Client: The target is a thioesterase superfamily protein from Oceanospirillales: MKKLDESNPEPRGELQLRVMARPADANPNGDISGGWLVTQMDTAASIVANRLSNGRTATMAIGDMSFVRPIKVGSVVCCYTHVISMGRSSVRIMVEVWSRMPEDEERQKVTEAEFVYVAIDDNRRIRSLEPRAPLVAAK

The starting minibinder is: MIVEILQKVKYGGNIVVAVLIIKDGIPRSFVHEYPEDDTLDNLKFTPLPGALTQPTDEEIEEIRKLLRQ

Modelled complex:
């Protein structure tokens, strides 16, 4: 009987973004831009951070992304998130990026990194996190 | 004013940097991607969510100084 290794075939967390990598997102050499990739990861985590802060957040830190696979045009790129911790004004979120290239049958993990967000007020100044309001409180 | 490099990583033959600027208590973060042999004379940053404005010329110069260290 074969034990499953640390390369789990499933993403951890909740899917926040699913997008096809387009030619416009590529570098001149044909590979998808790393800046685009980081921006997608930040967007995915900011969705969660904004919800948890009941308002706006700003990116305060990005952790190590030591292993990264290239993404080709036409790949479907998925960002999954899970919350690591919350402080007085901050939220730490893990982002996992998985992609499936057009010719591949199985998706592959591209990278992962921790993103840290700080809650900001309407003047974009740092504020304390507010408790999450009940889901049915909207008017 | 605080200017920090949040992350600098090699990807696809380029360097991807994320930077944080805090001015008057207002944090803004940005991303830039450049080849390893870039002169850094022409820096163009993409704002991350929460940053509504581009870096000023003064902020860009501070970032350039940090990247050249």
């Amino acid at each position: 009987m074969k034990k499953l290794d640390e390369s789990n075939p499933e993403p951890r967390g909740e899917l926040q973004l699913r997008v096809m990598a387009r030619p416009a997102d590529a570098n001149p050499n044909g590979d998808i831009s790393g800046g685009w990739l980081v921006t997608q990861m930040d967007t995915a985590a900011s969705i969660v951070a904004n919800r948890l802060s009941n308002g706006r957040t700003a990116t305060m830190a990005i952790g190590d992304m030591s292993f990264v696979r290239p993404i080709k045009v036409g790949s479907v790129v998925c960002c999954y998130t899970h919350v690591i911790s919350m402080g007085r004004s901050s939220v730490r979120i893990m982002v996992e990026v998985w992609s499936r290239m057009p010719e591949d049958e199985e998706r592959q993990k591209v990278t992962e990194a921790e993103f840290v967000y700080v809650a900001i007020d309407d003047n974009r100044r740092i504020r304390s996190l507010e408790p999450r309001a009940p889901l049915v409180a909207a008017k | 004013m605080i200017v920090e490099i949040l992350q600098k990583v090699k990807y696809g033959g380029n360097i991807v940097v994320a930077v944080l600027i805090i001015k008057d208590g207002i944090p803004r973060s940005f991303v830039h991607e450049y080849p390893e042999d870039d002169t850094l004379d022409n820096l163009k940053f993409t704002p991350l969510p929460g940053a509504l404005t581009q870096p000023t010329d003064e902020e860009i110069e501070e970032i350039r100084k940090l990247l050249r260290q």

Consultant: The structures here are computed, so every effect on binding is a prediction rather than a measurement.

Client: The first candidate makes the binder replacements L6F, V16L and G25S. L6 rests against target M60 and A61, V16 meets target G34, and loop residue G25 grazes target R124 to I126. How should complex formation respond?

Consultant: It is predicted to be disfavoured. F6 shifts to target A61 and I62, L16 keeps its partner, and S25 forms a backbone hydrogen bond with target I126. Binder V31 loses target G35. The bulkier side chains may disturb the fit, but none is tested alone. The starting design remains the reference, our best so far.

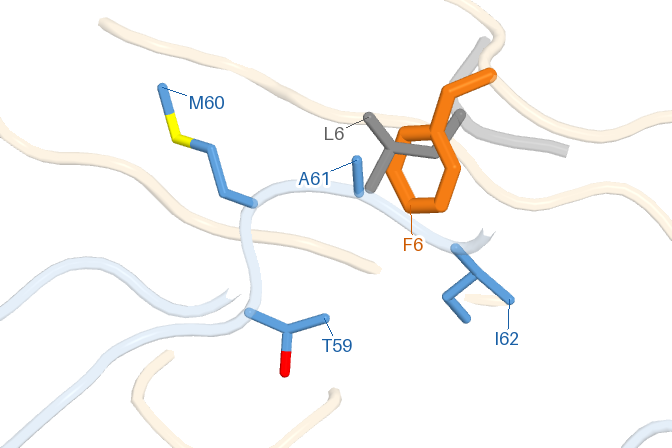
L6F beside target T59 to I62, with the old side chain gray, the new one orange and target residues blue. In every panel, a dashed line is a polar contact in that particular model; some don't hold up in repeat predictions, and the text doesn't count them.

Client: Next come E4K, Y11N and L52S. E4 has no stable target partner, Y11 touches target S33 and G34 and hydrogen-bonds to the I71 backbone, and L52 meets target R124. Tighter, looser or the same?

Consultant: Tighter, by prediction, so this becomes the reference. Binder N11 and V16 now reach target F67, while binder V9 and V31 gain target M65 and V38 respectively. K4 stays unengaged and S52 keeps its partner. Removing the large ring may let the strands settle against this hydrophobic surface, though the credit cannot be divided.

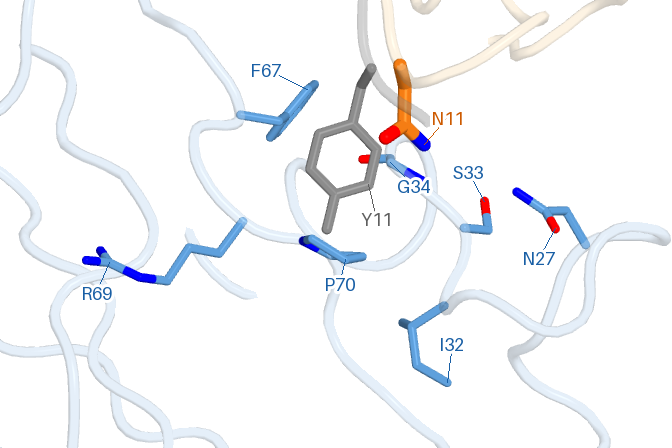
Y11N with target S33, G34, F67 and their neighbours.

Client: Take K10M, D24E and L48I. K10 and D24 only brush target F67 and R125 respectively, while loop residue L48 sits against target D42 and T59. True or false: this costs binding?

Consultant: True, and the predicted loss is large. M10 and E24 remain peripheral, but I48 loses target T59, and contacts with target A61 and R124 also go. Isoleucine branches closer to the backbone than leucine and may fit this spot poorly, though the other replacements could contribute.

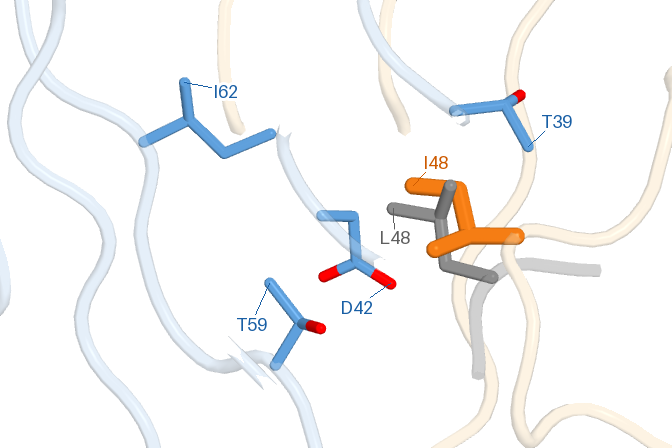
L48I near target T39, D42, T59 and I62.

Client: I wonder whether L48K with S52Y makes a weaker binder. These replace the leucine on target D42 and T59 and the serine on target R124.

Consultant: Yes, a much weaker one in the predictions. K48 gains a salt bridge to target D42 and a hydrogen bond to target T59, but binder S29 loses its bond to that threonine's backbone, and binder P49 leaves the aspartate. Y52 hardly reaches target R124. The new polar contacts may not repay the cost of stripping water from lysine, or the tyrosine may fit badly.

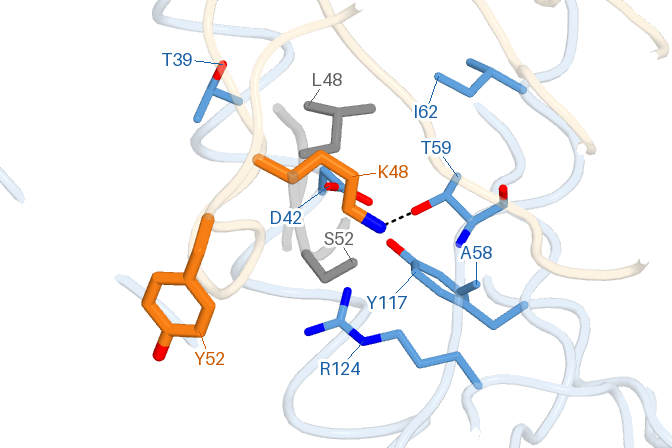
L48K and S52Y with target residues including D42, T59 and R124.

Client: Does K10T alone reduce affinity? That first-strand lysine only skims target F67.

Consultant: No, predicted affinity seems steady, and the reference keeps K10. T10 is just as marginal. Binder V31 gains target G35, while binder V16 loses target F67. This side chain probably contributes little to the interface.

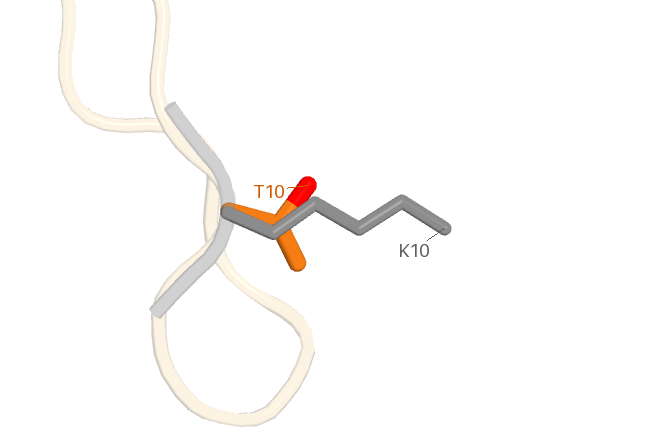
K10T, with no target residue close enough to draw.

Client: Now L20F, S29A and S52D. L20 lies against target M60, S29 hydrogen-bonds to the target's T59 backbone, and S52 touches target R124. Does this candidate gain or lose affinity?

Consultant: It is predicted to lose affinity. F20 still meets target M60, but binder P27 no longer does. A29 trades the hydrogen bond for simple contact, and D52 forms salt bridges with target R56 and R124. Crowding by the phenylalanine might outweigh those charge pairs, but this candidate cannot separate the effects.

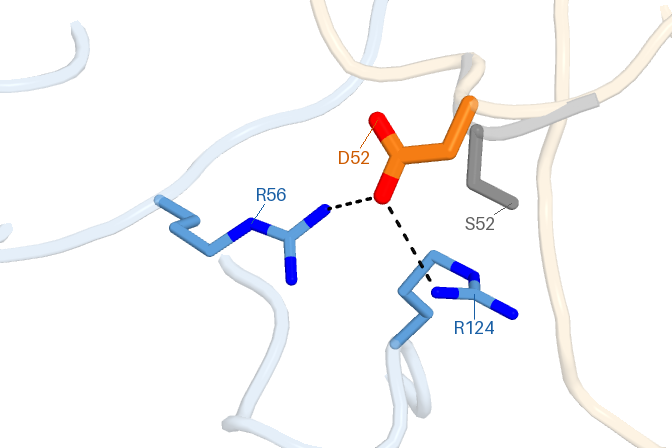
S52D beside target R56 and R124.

Client: A18E and L20I both alter the second strand, where A18 just grazes target I62 and L20 contacts target M60. What is the forecast for complex formation?

Consultant: It is predicted to be strongly disfavoured. The binder cannot be placed reliably, so there are no new contacts to interpret. A charge beside hydrophobic target I62 is a plausible cause, though the altered branching at binder position 20 could matter too.

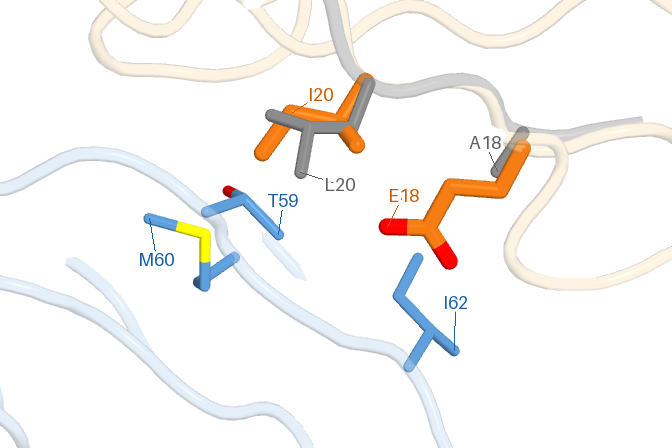
A18E and L20I laid onto the reference's pose, near target T59, M60 and I62.

Client: What about A18V with S29A, replacing the alanine near target I62 and the serine bonded to target T59? Is the verdict tighter, looser or the same?

Consultant: Tighter in the model, and both replacements join the reference. V18 now nestles against target I62, while A29 hardly touches target T59. Binder Q7 gains target M65, and binder E33 bonds to target N27. Valine plausibly fills a small hydrophobic gap, although its effect is not isolated. The serine's hydrogen bond appears dispensable here.

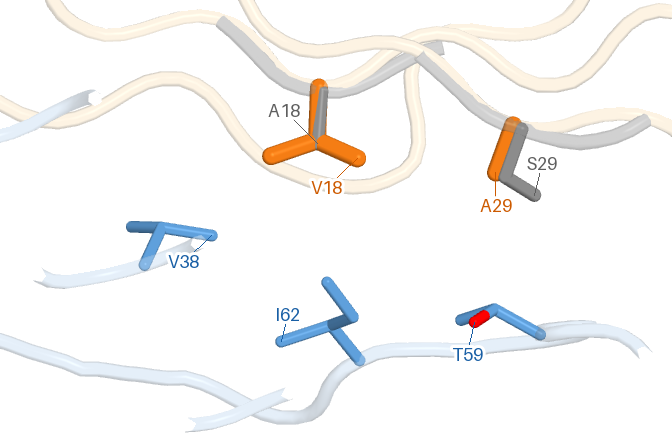
A18V and S29A with target V38, T59 and I62.

Client: True or false: V31T costs binding? This third-strand valine leans on target V38.

Consultant: True, binding is predicted to fall. T31 contacts target G35 instead, and binder E33 loses its hydrogen bond to that glycine's backbone. Threonine is about the size of valine, so the likely problem is a hydroxyl where a methyl suits the nonpolar neighbour.

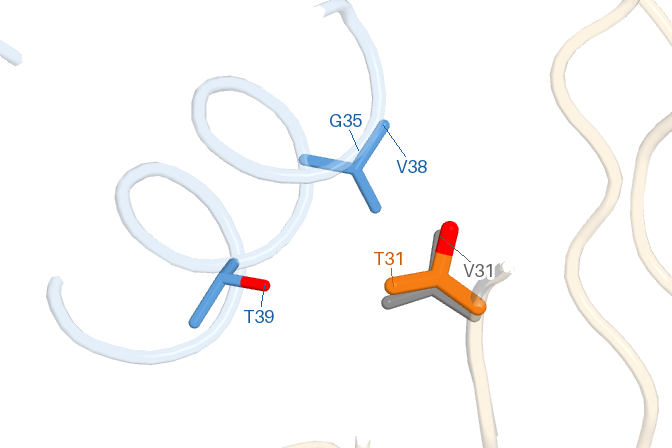
V31T near target G35, V38 and T39.

Client: Might L6R, K10G and S52V make a weaker binder? L6 covers target M60 and A61, K10 brushes target F67, and S52 now hydrogen-bonds to target R124.

Consultant: Yes, far weaker by prediction. R6 and G10 make no lasting target contact, and V52 touches the arginine without the hydrogen bond. Along the first strand, Q7, V9 and N11 lose contacts with target G63, M65 and F67 respectively. Losing a hydrophobic side chain while adding a flexible glycine may loosen that whole strand.

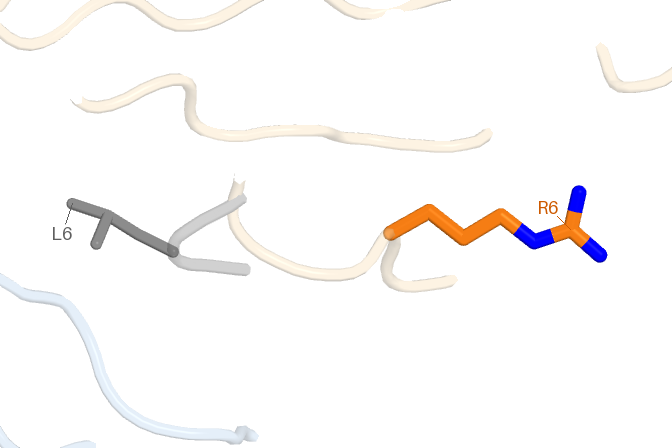
L6R, with the old binder laid onto the new pose and no target residue close enough to draw.

Client: Do N11I and E33L reduce affinity? N11 touches target F67, while E33 hydrogen-bonds to target N27, S33 and the backbone of G34 and G35.

Consultant: Yes, predicted affinity seems to drop sharply. No trustworthy arrangement of the complex emerges, so the new contacts are unknown. The target's glycines begin a helix, where exposed backbone NH groups suit a carboxylate. Leucine's side chain cannot accept those bonds, making E33L the likelier culprit.

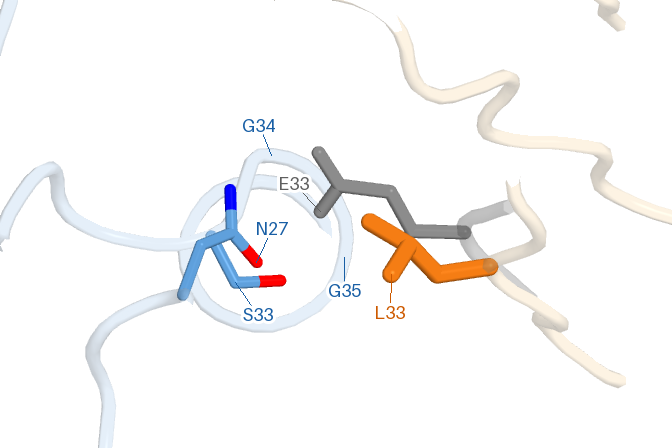
E33L beside target N27, S33, G34 and G35.

Client: Tell me whether V9F, L20S and E33L together gain or lose affinity. V9 contacts target M65 and F67, L20 meets target M60, and E33 holds that same hydrogen-bond network.

Consultant: They lose a great deal of predicted affinity. F9 adds target V38, but S20 leaves target M60, L33 makes none of the glutamate's bonds, and binder N11 and V16 leave target F67. This again suggests that the glutamate matters, although the lost leucine could share the blame.

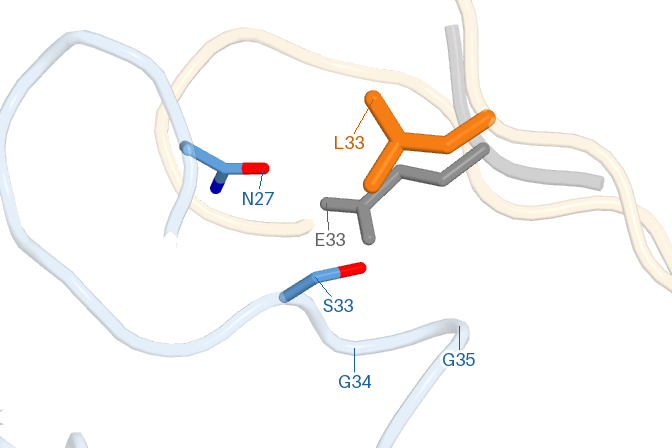
E33L in this candidate, with target N27 and S33 to G35.

Client: Predict complex formation for N11L with N14Y. N11 rests on target F67, and N14 only just reaches target N27.

Consultant: It is predicted to be disfavoured. L11 moves to target V68, Y14 lies across target N27, P28 and N29, and the backbone of binder G12 bonds to target N29. However, binder positions 11 and 16 both give up target F67, which may be worth more than the added contacts.

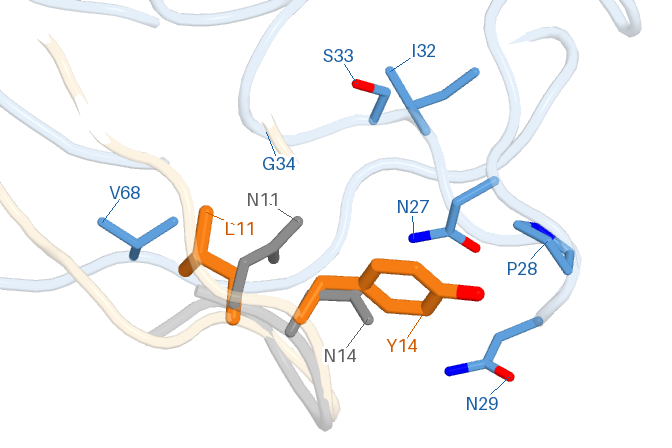
N11L and N14Y with target residues including N27, P28, N29 and V68.

Client: Your verdict on K8R: tighter, looser or the same? This first-strand lysine has no consistent target contact.

Consultant: About the same predicted binding, so the reference keeps K8. Arginine finds no steady partner either, and it preserves the charge, which probably explains the indifference.

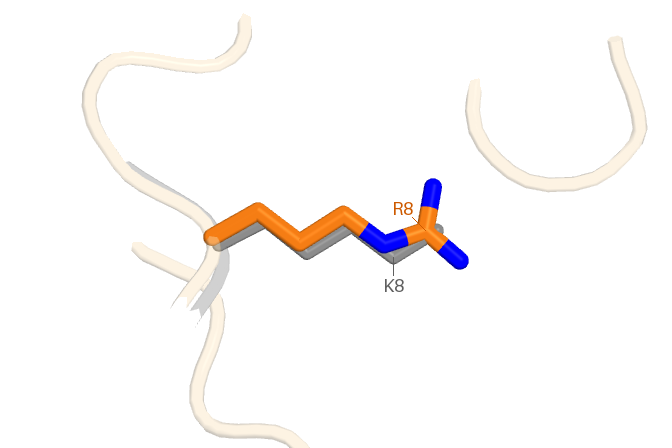
K8R, with no target residue near enough to show.

Client: P49A replaces a loop proline that sits against target D42 and T43. True or false: it costs binding?

Consultant: False; it is predicted to gain binding and becomes the reference. The A49 backbone hydrogen-bonds to target D42 and T59, including the threonine's own backbone. Proline lacks a backbone NH, so alanine probably helps by supplying that donor and letting the loop adjust. Binder Q7 also gains a bond to the target's I62 backbone, though a few packing contacts go, including binder L6 with target M60.

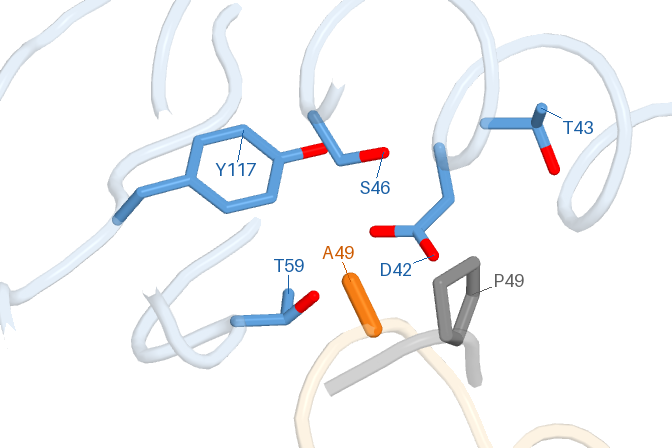
P49A among target D42, T43, S46, T59 and Y117.

Client: Does G50Y reduce affinity? This loop glycine lightly brushes target T57, A58, I120 and R124.

Consultant: Yes, computed affinity seems to decrease. Y50 touches and hydrogen-bonds to target N50, but binder A49 loses its bonds to target T59. Glycine may permit the loop shape those bonds require.

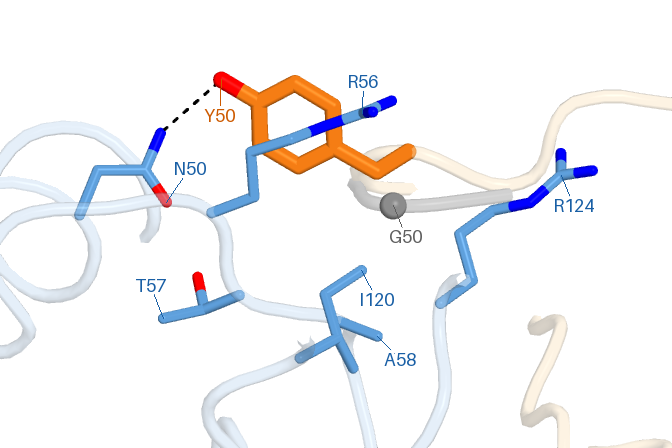
G50Y near target N50, R56 to A58, I120 and R124.

Client: Which design is best overall?

Consultant: The reference carrying E4K, Y11N, A18V, S29A, P49A and L52S. It has a confidently modelled interface and is predicted to bind far better than the start: MIVKILQKVKNGGNIVVVVLIIKDGIPRAFVHEYPEDDTLDNLKFTPLAGASTQPTDEEIEEIRKLLRQ

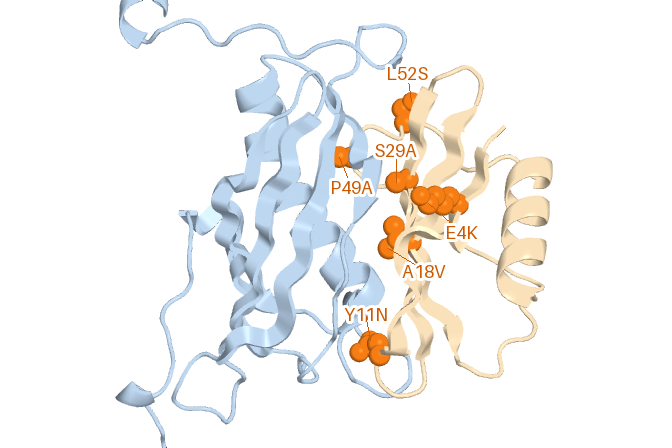
The final complex, with the target pale blue, the binder pale orange and side chains that differ from the start as orange spheres.

Client: What does this target want from a binder?

Consultant: The predictions favour modest hydrophobic side chains across the binder's strands: L6 on target A61, V18 on target I62, L20 on target M60, V31 on target V38, and V9 and V16 on target F67, with the small polar N11 alongside.

They also favour hydrogen bonds to the target's backbone, from binder Q7 to target I62 and G63, and from binder E33 to target G34 and G35. In the binder's loop, they prefer L48 for packing, A49 for its free NH and a flexible G50, all near target T59, with S52 bonding to target R124. Binder positions 8 and 10 appear to tolerate some change.

The predictions argue against putting charged or polar groups at the hydrophobic positions, replacing the E33 carboxylate, or adding aromatic bulk, though much of that evidence comes from combined replacements. New salt bridges and extra contacts bring no predicted gain in the candidates that also disturb the fit around target T59, M60 or F67 with lysine or an aromatic ring.